The starting design is a 64-residue helical minibinder that lays its first and third helices against a bacterial target, the UPF0102 protein HLUCCA01_05810.

Target sequence: MKSTVEKGKWAEDHACRFLEDSGYRVLDRNYRFMKAEVDIVAFIPNEIVFVEVRSLQKTLFGRPEETISDKKKQLLYEGAEAWLYERKMDGARIRFDVISVIGDYNDENPEIDHFKNAFWL

Starting binder: SEEEDISNAILIFKGLAEEAKENKGLPEELADKTKKAKEEKDLETLNEVIFELFDIVFGPSANQ

Predicted complex (target, then binder):
Amino acid sequence: MKSTVEKGKWAEDHACRFLEDSGYRVLDRNYRFMKAEVDIVAFIPNEIVFVEVRSLQKTLFGRPEETISDKKKQLLYEGAEAWLYERKMDGARIRFDVISVIGDYNDENPEIDHFKNAFWL
Amino acid sequence: SEEEDISNAILIFKGLAEEAKENKGLPEELADKTKKAKEEKDLETLNEVIFELFDIVFGPSANQ
């Protein structure tokens, strides 16, 4: 049985490949600032995109609702602000996305759902 | 608007250019290309420069 860390890495690896195949440039992974963690930071003309990655098993009854708590949203916003500040890009156009990676962890072609503009503040 | 898109691209470019100067240097070719693209309002070229700068700033072994 793979650990939670291995499941997260599998999902993030697939999310990054999916984004790059879609014309995004991945800029950073697992960015941390204080309590905030941003899974992926990417660029697509003409936005900086902050992405939360989820891993889901095929064996779940239905798919869970695509909800992110208000606390998590605030942490993601704080992480995004910190990332922009460190890169001297304060004021750049940004977007928050969710990517769900669905499949068995040995699956090389998992199902990927990409929810653009999943939330905003 | 097209002006907002260009302004945003220039903002991103400036951040990348600052970081490049602090580490590996900003290639003169990219600076010149950006200046011309800004004058011509050429968003495609601005985005190409941004992608190239991402390779310089975040890419591995770009400075071999």
């Amino acid at each position: 049985m793979k650990s939670t860390v291995e499941k997260g890495k599998w999902a993030e690896d697939h999310a990054c490949r999916f984004l790059e195949d879609s014309g995004y440039r991945v800029l950073d992974r697992n960015y941390r600032f204080m309590k905030a963690e941003v899974d992926i930071v990417a660029f697509i003309p003409n936005e900086i995109v902050f992405v939360e990655v989820r891993s889901l098993q095929k064996t779940l009854f239905g798919r869970p609702e695509e909800t992110i708590s208000d606390k998590k949203k605030q942490l993601l916003y704080e992480g995004a602000e910190a990332w922009l500040y460190e890169r001297k890009m304060d004021g750049a156009r940004i977007r928050f996305d969710v990517i769900s990676v669905i499949g068995d962890y040995n699956d090389e072609n998992p199902e990927i759902d990409h929810f653009k503009n999943a939330f905003w503040l | 608007s097209e002006e907002e898109d260009i302004s945003n691209a220039i903002l991103i470019f400036k951040g990348l250019a600052e970081e490049a100067k602090e580490n590996k240097g900003l290639p003169e070719e990219l600076a010149d290309k950006t200046k011309k693209a800004k004058e011509e309002k050429d968003l495609e070229t601005l985005n190409e420069v941004i992608f190239e700068l991402f390779d310089i700033v975040f890419g591995p072994s770009a400075n071999q």

All structures and binding outcomes here come from computation, and none has been measured.

On binder helix 1, Leu11, Ile12 and Leu16 gather around target Met89, while Asn8 hydrogen-bonds to the target backbone. The binder's Asp5, Glu19 and Glu22 form salt bridges with target Arg93, Arg87 and Lys88, respectively. Helix 3 covers the target's Arg25, Leu27 and Phe43, all on strands, and reaches its Pro45 and Trp83.

Every swap is made in the binder. Each variant is built on and compared with the template, meaning the best design so far, and its swaps carry forward only if it becomes the new template.

## Variant 1: Asn8 and Asn47

This variant has leucine in place of Asn8 and tyrosine in place of Asn47; predicted binding is greatly diminished. Leucine still touches target Arg93 but cannot make asparagine's hydrogen bonds to the backbone of target Asn46 and Arg93. Tyr47 lies against target Pro45 and Asn46, while binder Ile12 loses some packing. The missing hydrogen bonds are a plausible cause, though the swaps are not separated here.

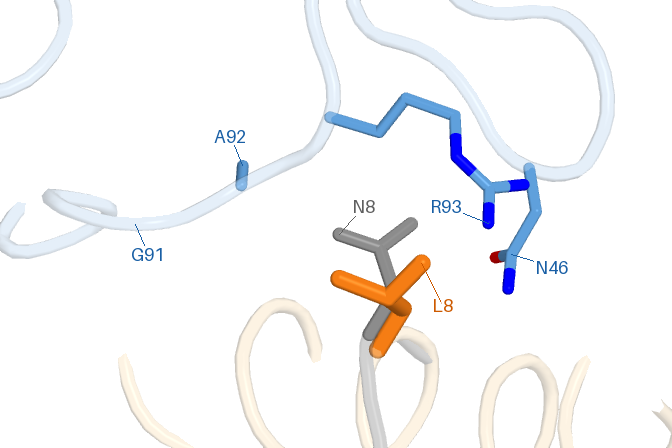
Leucine in place of Asn8 near target Asn46 and Arg93, with the old side chain gray, the new one orange and target residues blue. Here and below, any dashes link polar atoms that lie close in one sampled model; some don't hold up in repeat predictions, and the text doesn't count them.

## Variant 2: Glu19

The binder is modified with tyrosine in place of Glu19, and its predicted affinity falls sharply. The salt bridge to target Arg87 disappears, the ring finds no stable partner, and binder Phe58 also loses touch with that arginine. The cost could come from the bulky ring disturbing this corner, so it need not reflect the lost charge.

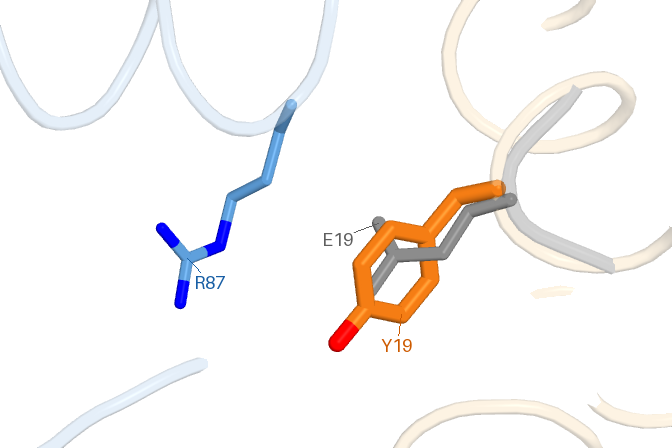
Tyrosine in place of Glu19, beside target Arg87.

## Variant 3: Glu19 and Asn47

Introduce tyrosine in place of Glu19 and phenylalanine in place of Asn47, and you get a decline in predicted binding. Tyr19 now rests on target Arg87, but the salt bridge and binder Phe58's contact there are again missing. Phe47 covers target Pro45 and Asn46. The drop is smaller than with Tyr19 alone, suggesting that Phe47 compensates in part.

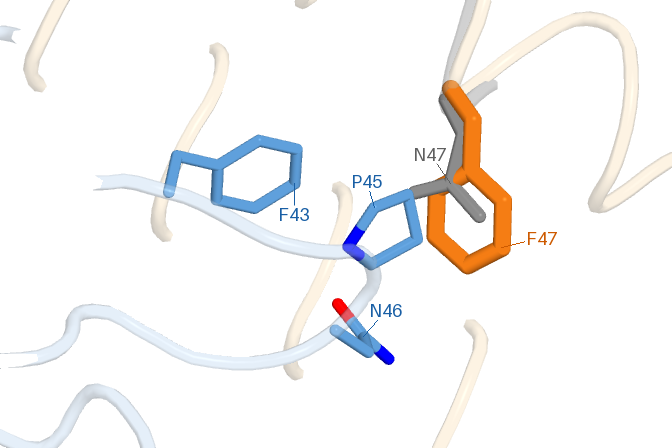
Phenylalanine in place of Asn47, with target Phe43, Pro45 and Asn46.

## Variant 4: Leu16 and Asp55

With tyrosine in place of Leu16 and proline in place of Asp55, binding is expected to be far weaker. In the template, Leu16 touches target Met89 and Asp55 pairs with target Arg25. The variant cannot be placed reliably, so there are no new contacts to read. Proline removes a charge and may distort helix 3, while tyrosine may crowd its site.

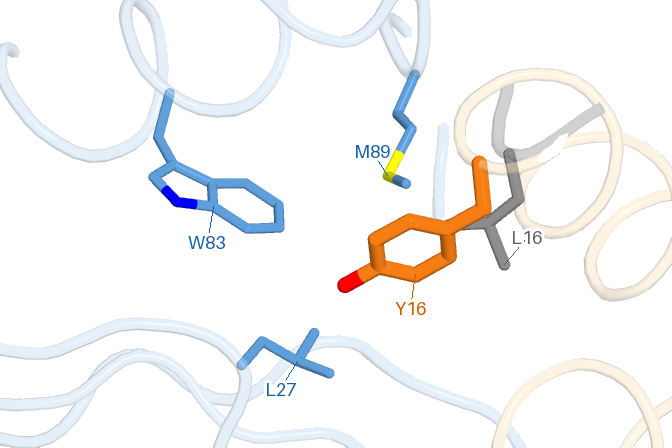
Tyrosine in place of Leu16, with target Leu27, Trp83 and Met89.

## Variant 5: Phe51 and Phe54

Here glutamate stands in place of Phe51 and methionine in place of Phe54; predicted binding is enhanced. Glu51 trades aromatic packing for a salt bridge with target Arg25, while flexible Met54 keeps the contacts with target Arg25, Leu27 and Phe43.

The binder's tail also engages: the Gly59 backbone hydrogen-bonds to target Arg25, and Asn63 to the backbone of target Glu20. These polar gains may outweigh some packing lost at binder Ile12, but neither swap can take the credit alone. This becomes the template.

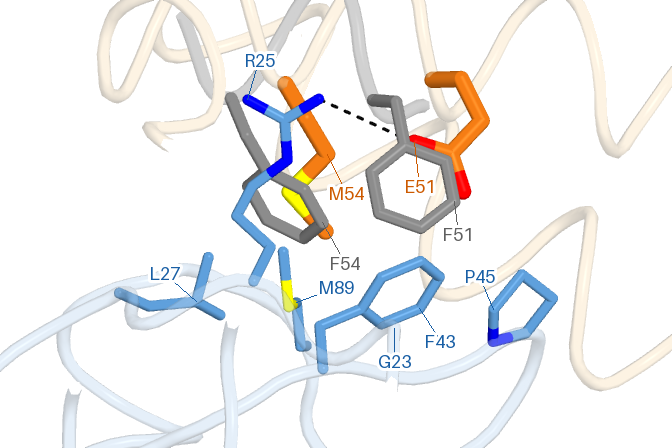
Glutamate in place of Phe51 and methionine in place of Phe54, with target Arg25, Leu27, Phe43 and Pro45.

## Variant 6: Leu11 and Glu19

The binder takes glycine in place of Leu11 and aspartate in place of Glu19, and its modelled affinity falls. Asp19 keeps the salt bridge to target Arg87. Leu11 sits against target Gly91 in the template, whereas glycine only grazes target Lys88 and Met89. Lost packing and glycine's poor helix propensity are likely causes, although the shorter acid could contribute.

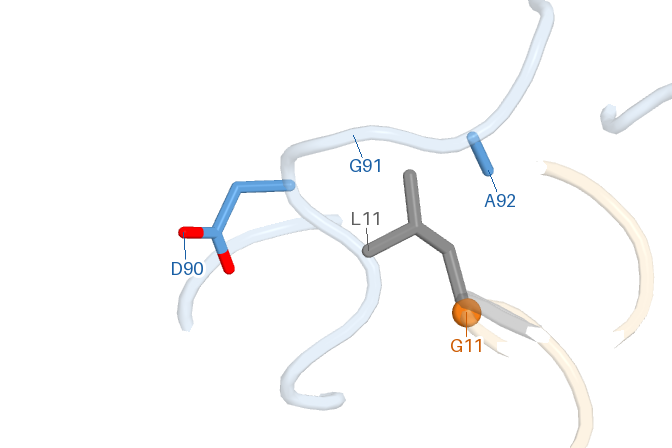
Glycine in place of Leu11, by target Asp90, Gly91 and Ala92.

## Variant 7: Ile50

Put arginine in place of Ile50 and the result is a decline in computed binding. Arginine keeps contact with target Phe43, reaches target Pro45 and hydrogen-bonds to target Asn46, so the contacts don't explain the loss. One possibility is the cost of partly burying a charge against nonpolar surface.

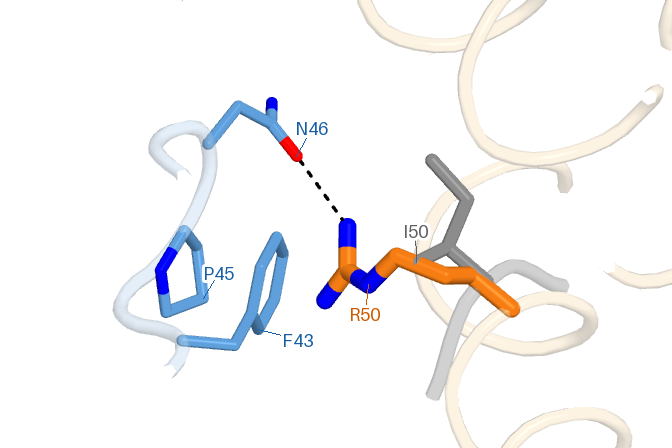
Arginine in place of Ile50, with target Phe43, Pro45 and Asn46.

## Variant 8: Phe58

With isoleucine in place of Phe58, binding is predicted to be reduced. The ring spans target Leu27, Trp83 and Arg87, but isoleucine reaches only Leu27. A new contact between binder Glu51 and target Phe43 apparently does not make up for that shorter reach.

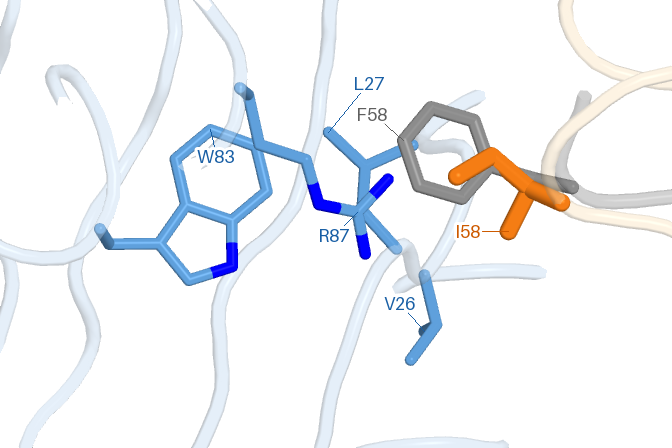
Isoleucine in place of Phe58, with target Leu27, Trp83 and Arg87.

## Variant 9: Phe58

This one carries valine in place of Phe58; modelled binding is diminished. Again the contact with target Leu27 survives while those with Trp83 and Arg87 go. Both branched side chains are nonpolar, so hydrophobicity alone seems insufficient here, and the ring's size and shape probably matter.

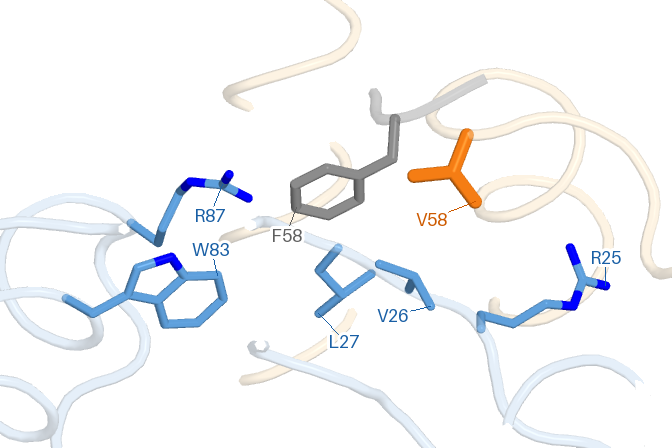
Valine in place of Phe58, near target Leu27, Trp83 and Arg87.

## Variant 10: Glu19 and Phe58

The swaps are leucine in place of Glu19 and glutamate in place of Phe58, and predicted affinity falls. Leu19 leans on target Arg87 without a salt bridge, and Glu58 hardly reaches target Leu27. The binder also loses the links from Glu51 and Gly59 to target Arg25, and from Asn63 to target Glu20. This fits a need for the ring, though leucine's share is unknown.

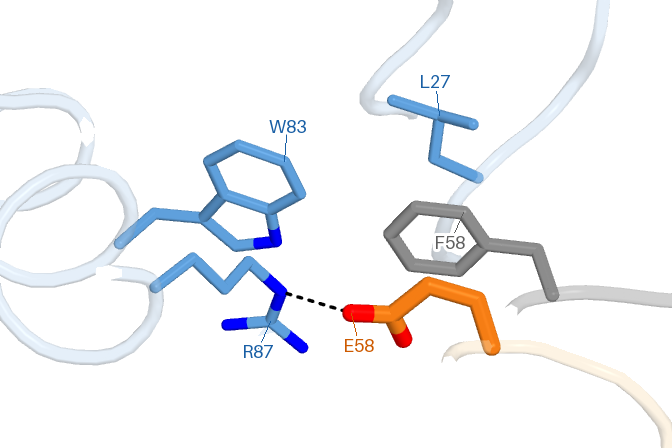
Glutamate in place of Phe58, with target Leu27, Trp83 and Arg87.

## Variant 11: Ile12

Introduce lysine in place of Ile12 and you get a steep decline in predicted binding, with no dependable bound arrangement. In the template, Ile12 only brushes target Phe43, Asn46, Met89 and Ala92. Those surroundings are mostly nonpolar, however, and would probably strip water from lysine without offering a countercharge. Light contact does not mean a position is free to change.

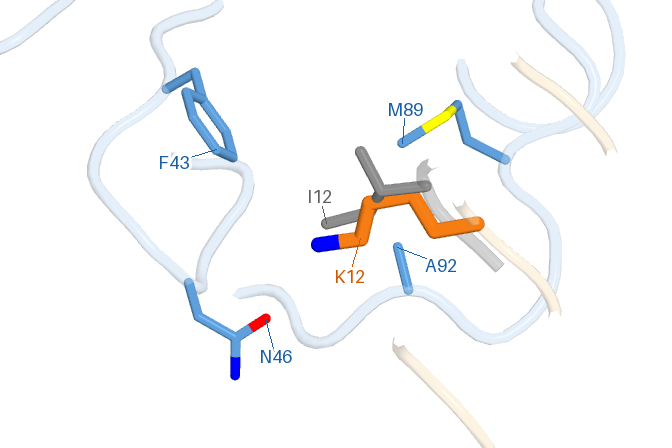
Lysine in place of Ile12, with target Phe43, Asn46, Met89 and Ala92.

## Variant 12: Glu18

With threonine in place of Glu18, binding is expected to stay about the same. Both side chains rest against target Lys88. Glu18 has no salt bridge to lose, which may be why its charge is dispensable. The template stays as it is.

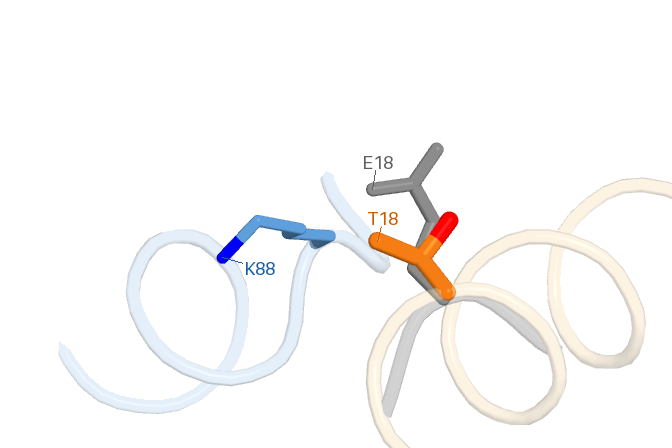
Threonine in place of Glu18, beside target Lys88.

## Variant 13: Asn8 and Glu19

This variant has isoleucine in place of Asn8 and lysine in place of Glu19; computed binding is greatly diminished. Ile8 touches target Arg93 but forfeits the hydrogen bonds to the target backbone, and Lys19 gives up the bridge to target Arg87 without finding another partner. Both variants with a nonpolar residue at position 8 fare badly, pointing to those hydrogen bonds, though each includes a second swap.

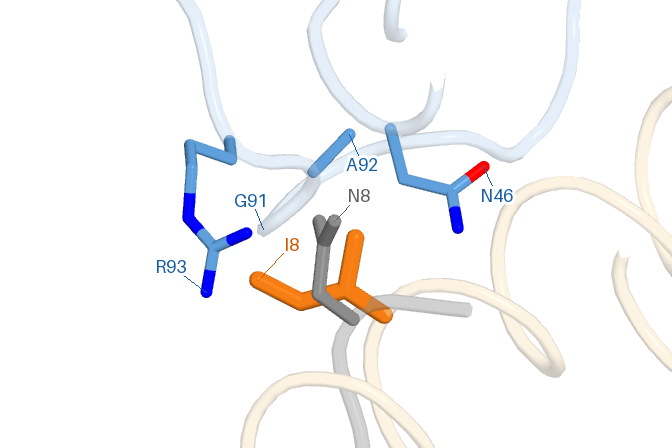
Isoleucine in place of Asn8, near target Asn46 and Arg93.

## Variant 14: Glu19 and Gln64

The binder is modified with asparagine in place of Glu19 and lysine in place of Gln64, and its predicted affinity holds roughly steady. Asn19 exchanges the salt bridge for a hydrogen bond to the backbone of target Arg87, perhaps an even trade. At the binder's end, Lys64 loses only a glancing contact with target Arg25. Neither swap is kept.

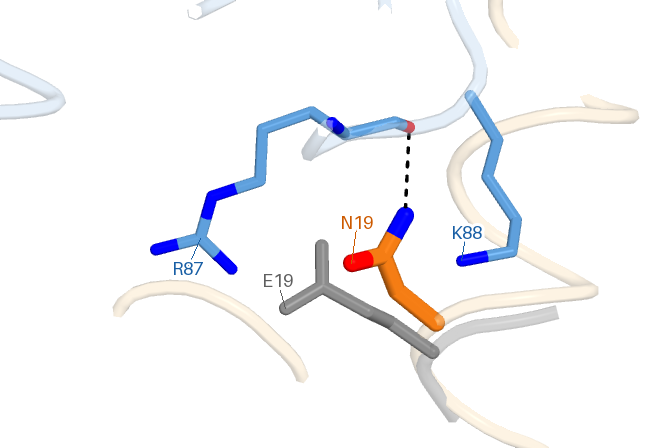
Asparagine in place of Glu19, with target Arg87 and Lys88.

## Variant 15: Ala62

Put arginine in place of Ala62 and you get no real shift in modelled binding. The longer side chain makes fuller contact with target Glu20, but no salt bridge forms. Such a contact from a presumably mobile tail may be worth little, and the template keeps alanine.

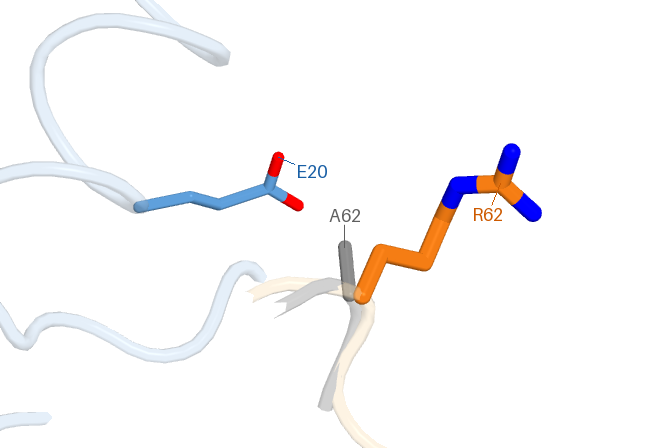
Arginine in place of Ala62, beside target Glu20.

## Variant 16: Glu18

With glutamine in place of Glu18, predicted binding is essentially maintained. Glutamine lies against target Lys88 as glutamate and threonine do, supporting the idea that this position accepts various polar side chains. The template is unchanged.

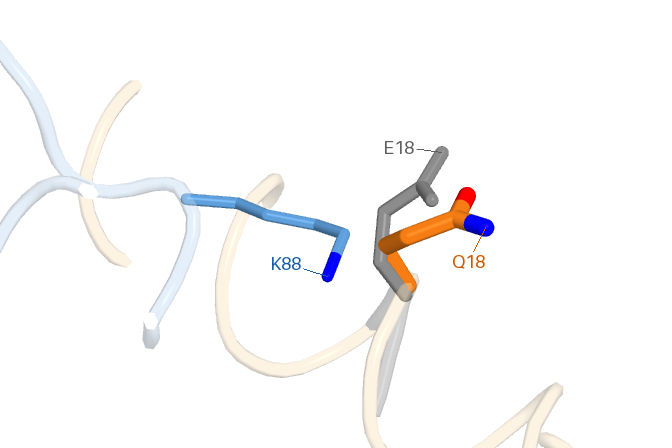
Glutamine in place of Glu18, beside target Lys88.

## Variant 17: Asn47

Here the only swap is phenylalanine in place of Asn47; predicted binding is enhanced. Asparagine scarcely meets target Asn46 in the template, whereas the ring settles against both Pro45 and Asn46. Aromatic rings often pack well on proline.

The binder's Asp5 backbone and Asn8 also gain hydrogen bonds to target Asn46, suggesting that both helices now sit better around this loop. This becomes the template, with Glu51 and Met54 retained.

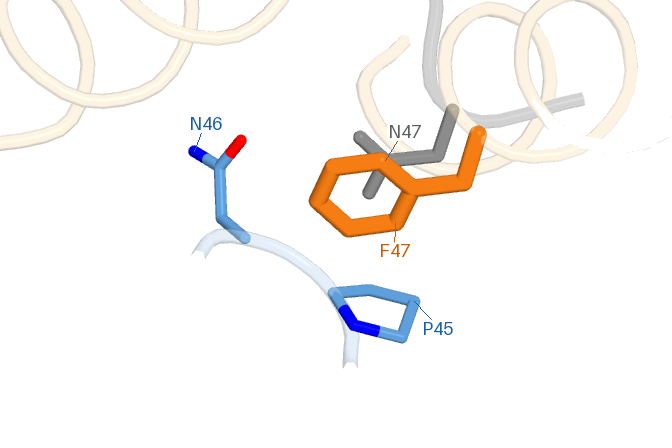
Phenylalanine in place of Asn47, with target Pro45 and Asn46.

## Variant 18: Glu19

The binder takes lysine in place of Glu19, and its computed affinity holds about steady. Lysine still lies along target Arg87, although the salt bridge is gone and binder Ile12 loses contact with target Met89. The bridge therefore looks optional on this template. That casts more suspicion on Ile8 in variant 13, bearing in mind that the templates differ. Glu19 stays.

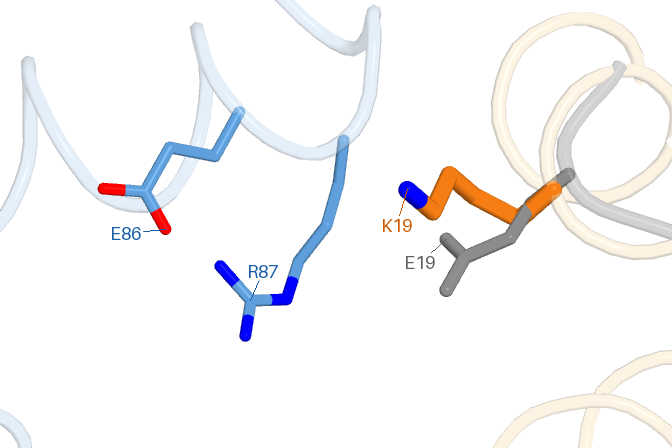
Lysine in place of Glu19, with target Glu86 and Arg87.

## Variant 19: Phe13

Introduce methionine in place of Phe13 and you get an improvement in predicted binding. Neither residue makes lasting contact with the target, so the effect is presumably indirect, perhaps through packing within the binder. Elsewhere, binder Ile12 gains contact with target Ala92, and the backbone of binder Glu51 hydrogen-bonds to target Arg25. This swap is kept.

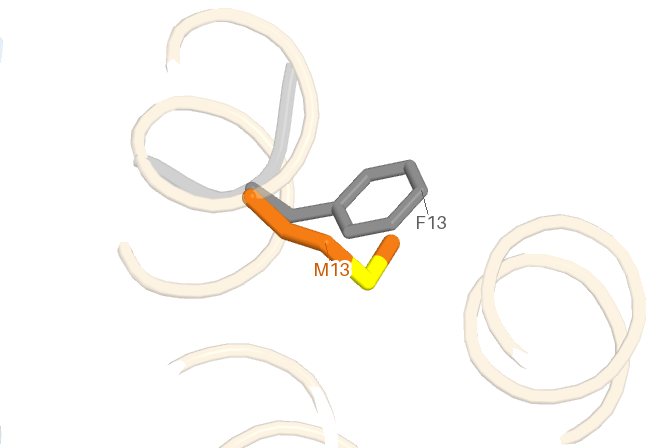
Methionine in place of Phe13, with no target residue near enough to show.

## What the predictions favor

The best design is variant 19, which carries Met13, Phe47, Glu51 and Met54. It is predicted to bind far better than the starting design, with a confidently modelled interface.

Final binder: SEEEDISNAILIMKGLAEEAKENKGLPEELADKTKKAKEEKDLETLFEVIEELMDIVFGPSANQ

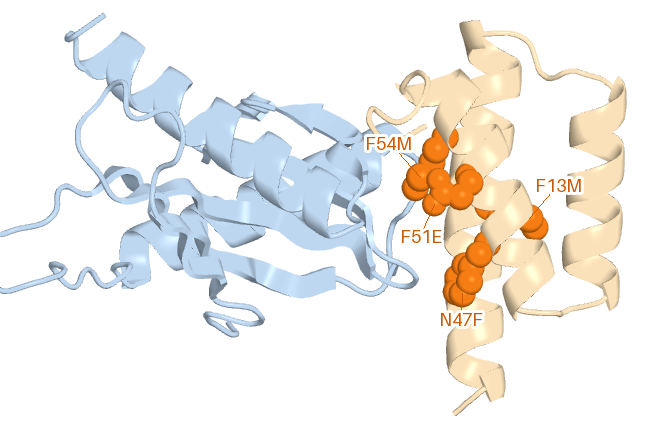
The final complex, with the target pale blue, the binder pale orange and side chains that differ from the start as orange spheres.

On binder helix 1, the predictions favor nonpolar side chains around target Met89 and its loop, supplied by Leu11, Ile12 and Leu16. Beside them, Asn8 appears valuable for its hydrogen bonds to target Asn46 and Arg93. Of these positions, only 12 is tested alone. Methionine is preferred to phenylalanine at 13, away from direct contact.

On helix 3, they favor aromatic rings at both ends of the contact face: Phe47 on target Pro45 and Asn46, and Phe58 across target Leu27, Trp83 and Arg87. Between them, nonpolar Ile50 and Met54 cover target Phe43, while acidic Glu51 and Asp55, helped by the Gly59 backbone, hold target Arg25.

The edges look more forgiving. Binder position 18 accepts neutral polar residues, 62 and 64 accept basic ones, and 19 tolerates asparagine or lysine in some settings. The salt bridges from binder Asp5 and Glu22 persist, but their value is untested.

The predictions argue against a positive charge at binder position 12 or 50, a smaller side chain at 58, and tyrosine at 19. On the weaker evidence of paired swaps, they also favor avoiding nonpolar residues at 8, tyrosine at 16, and helix breakers at 11 and 55.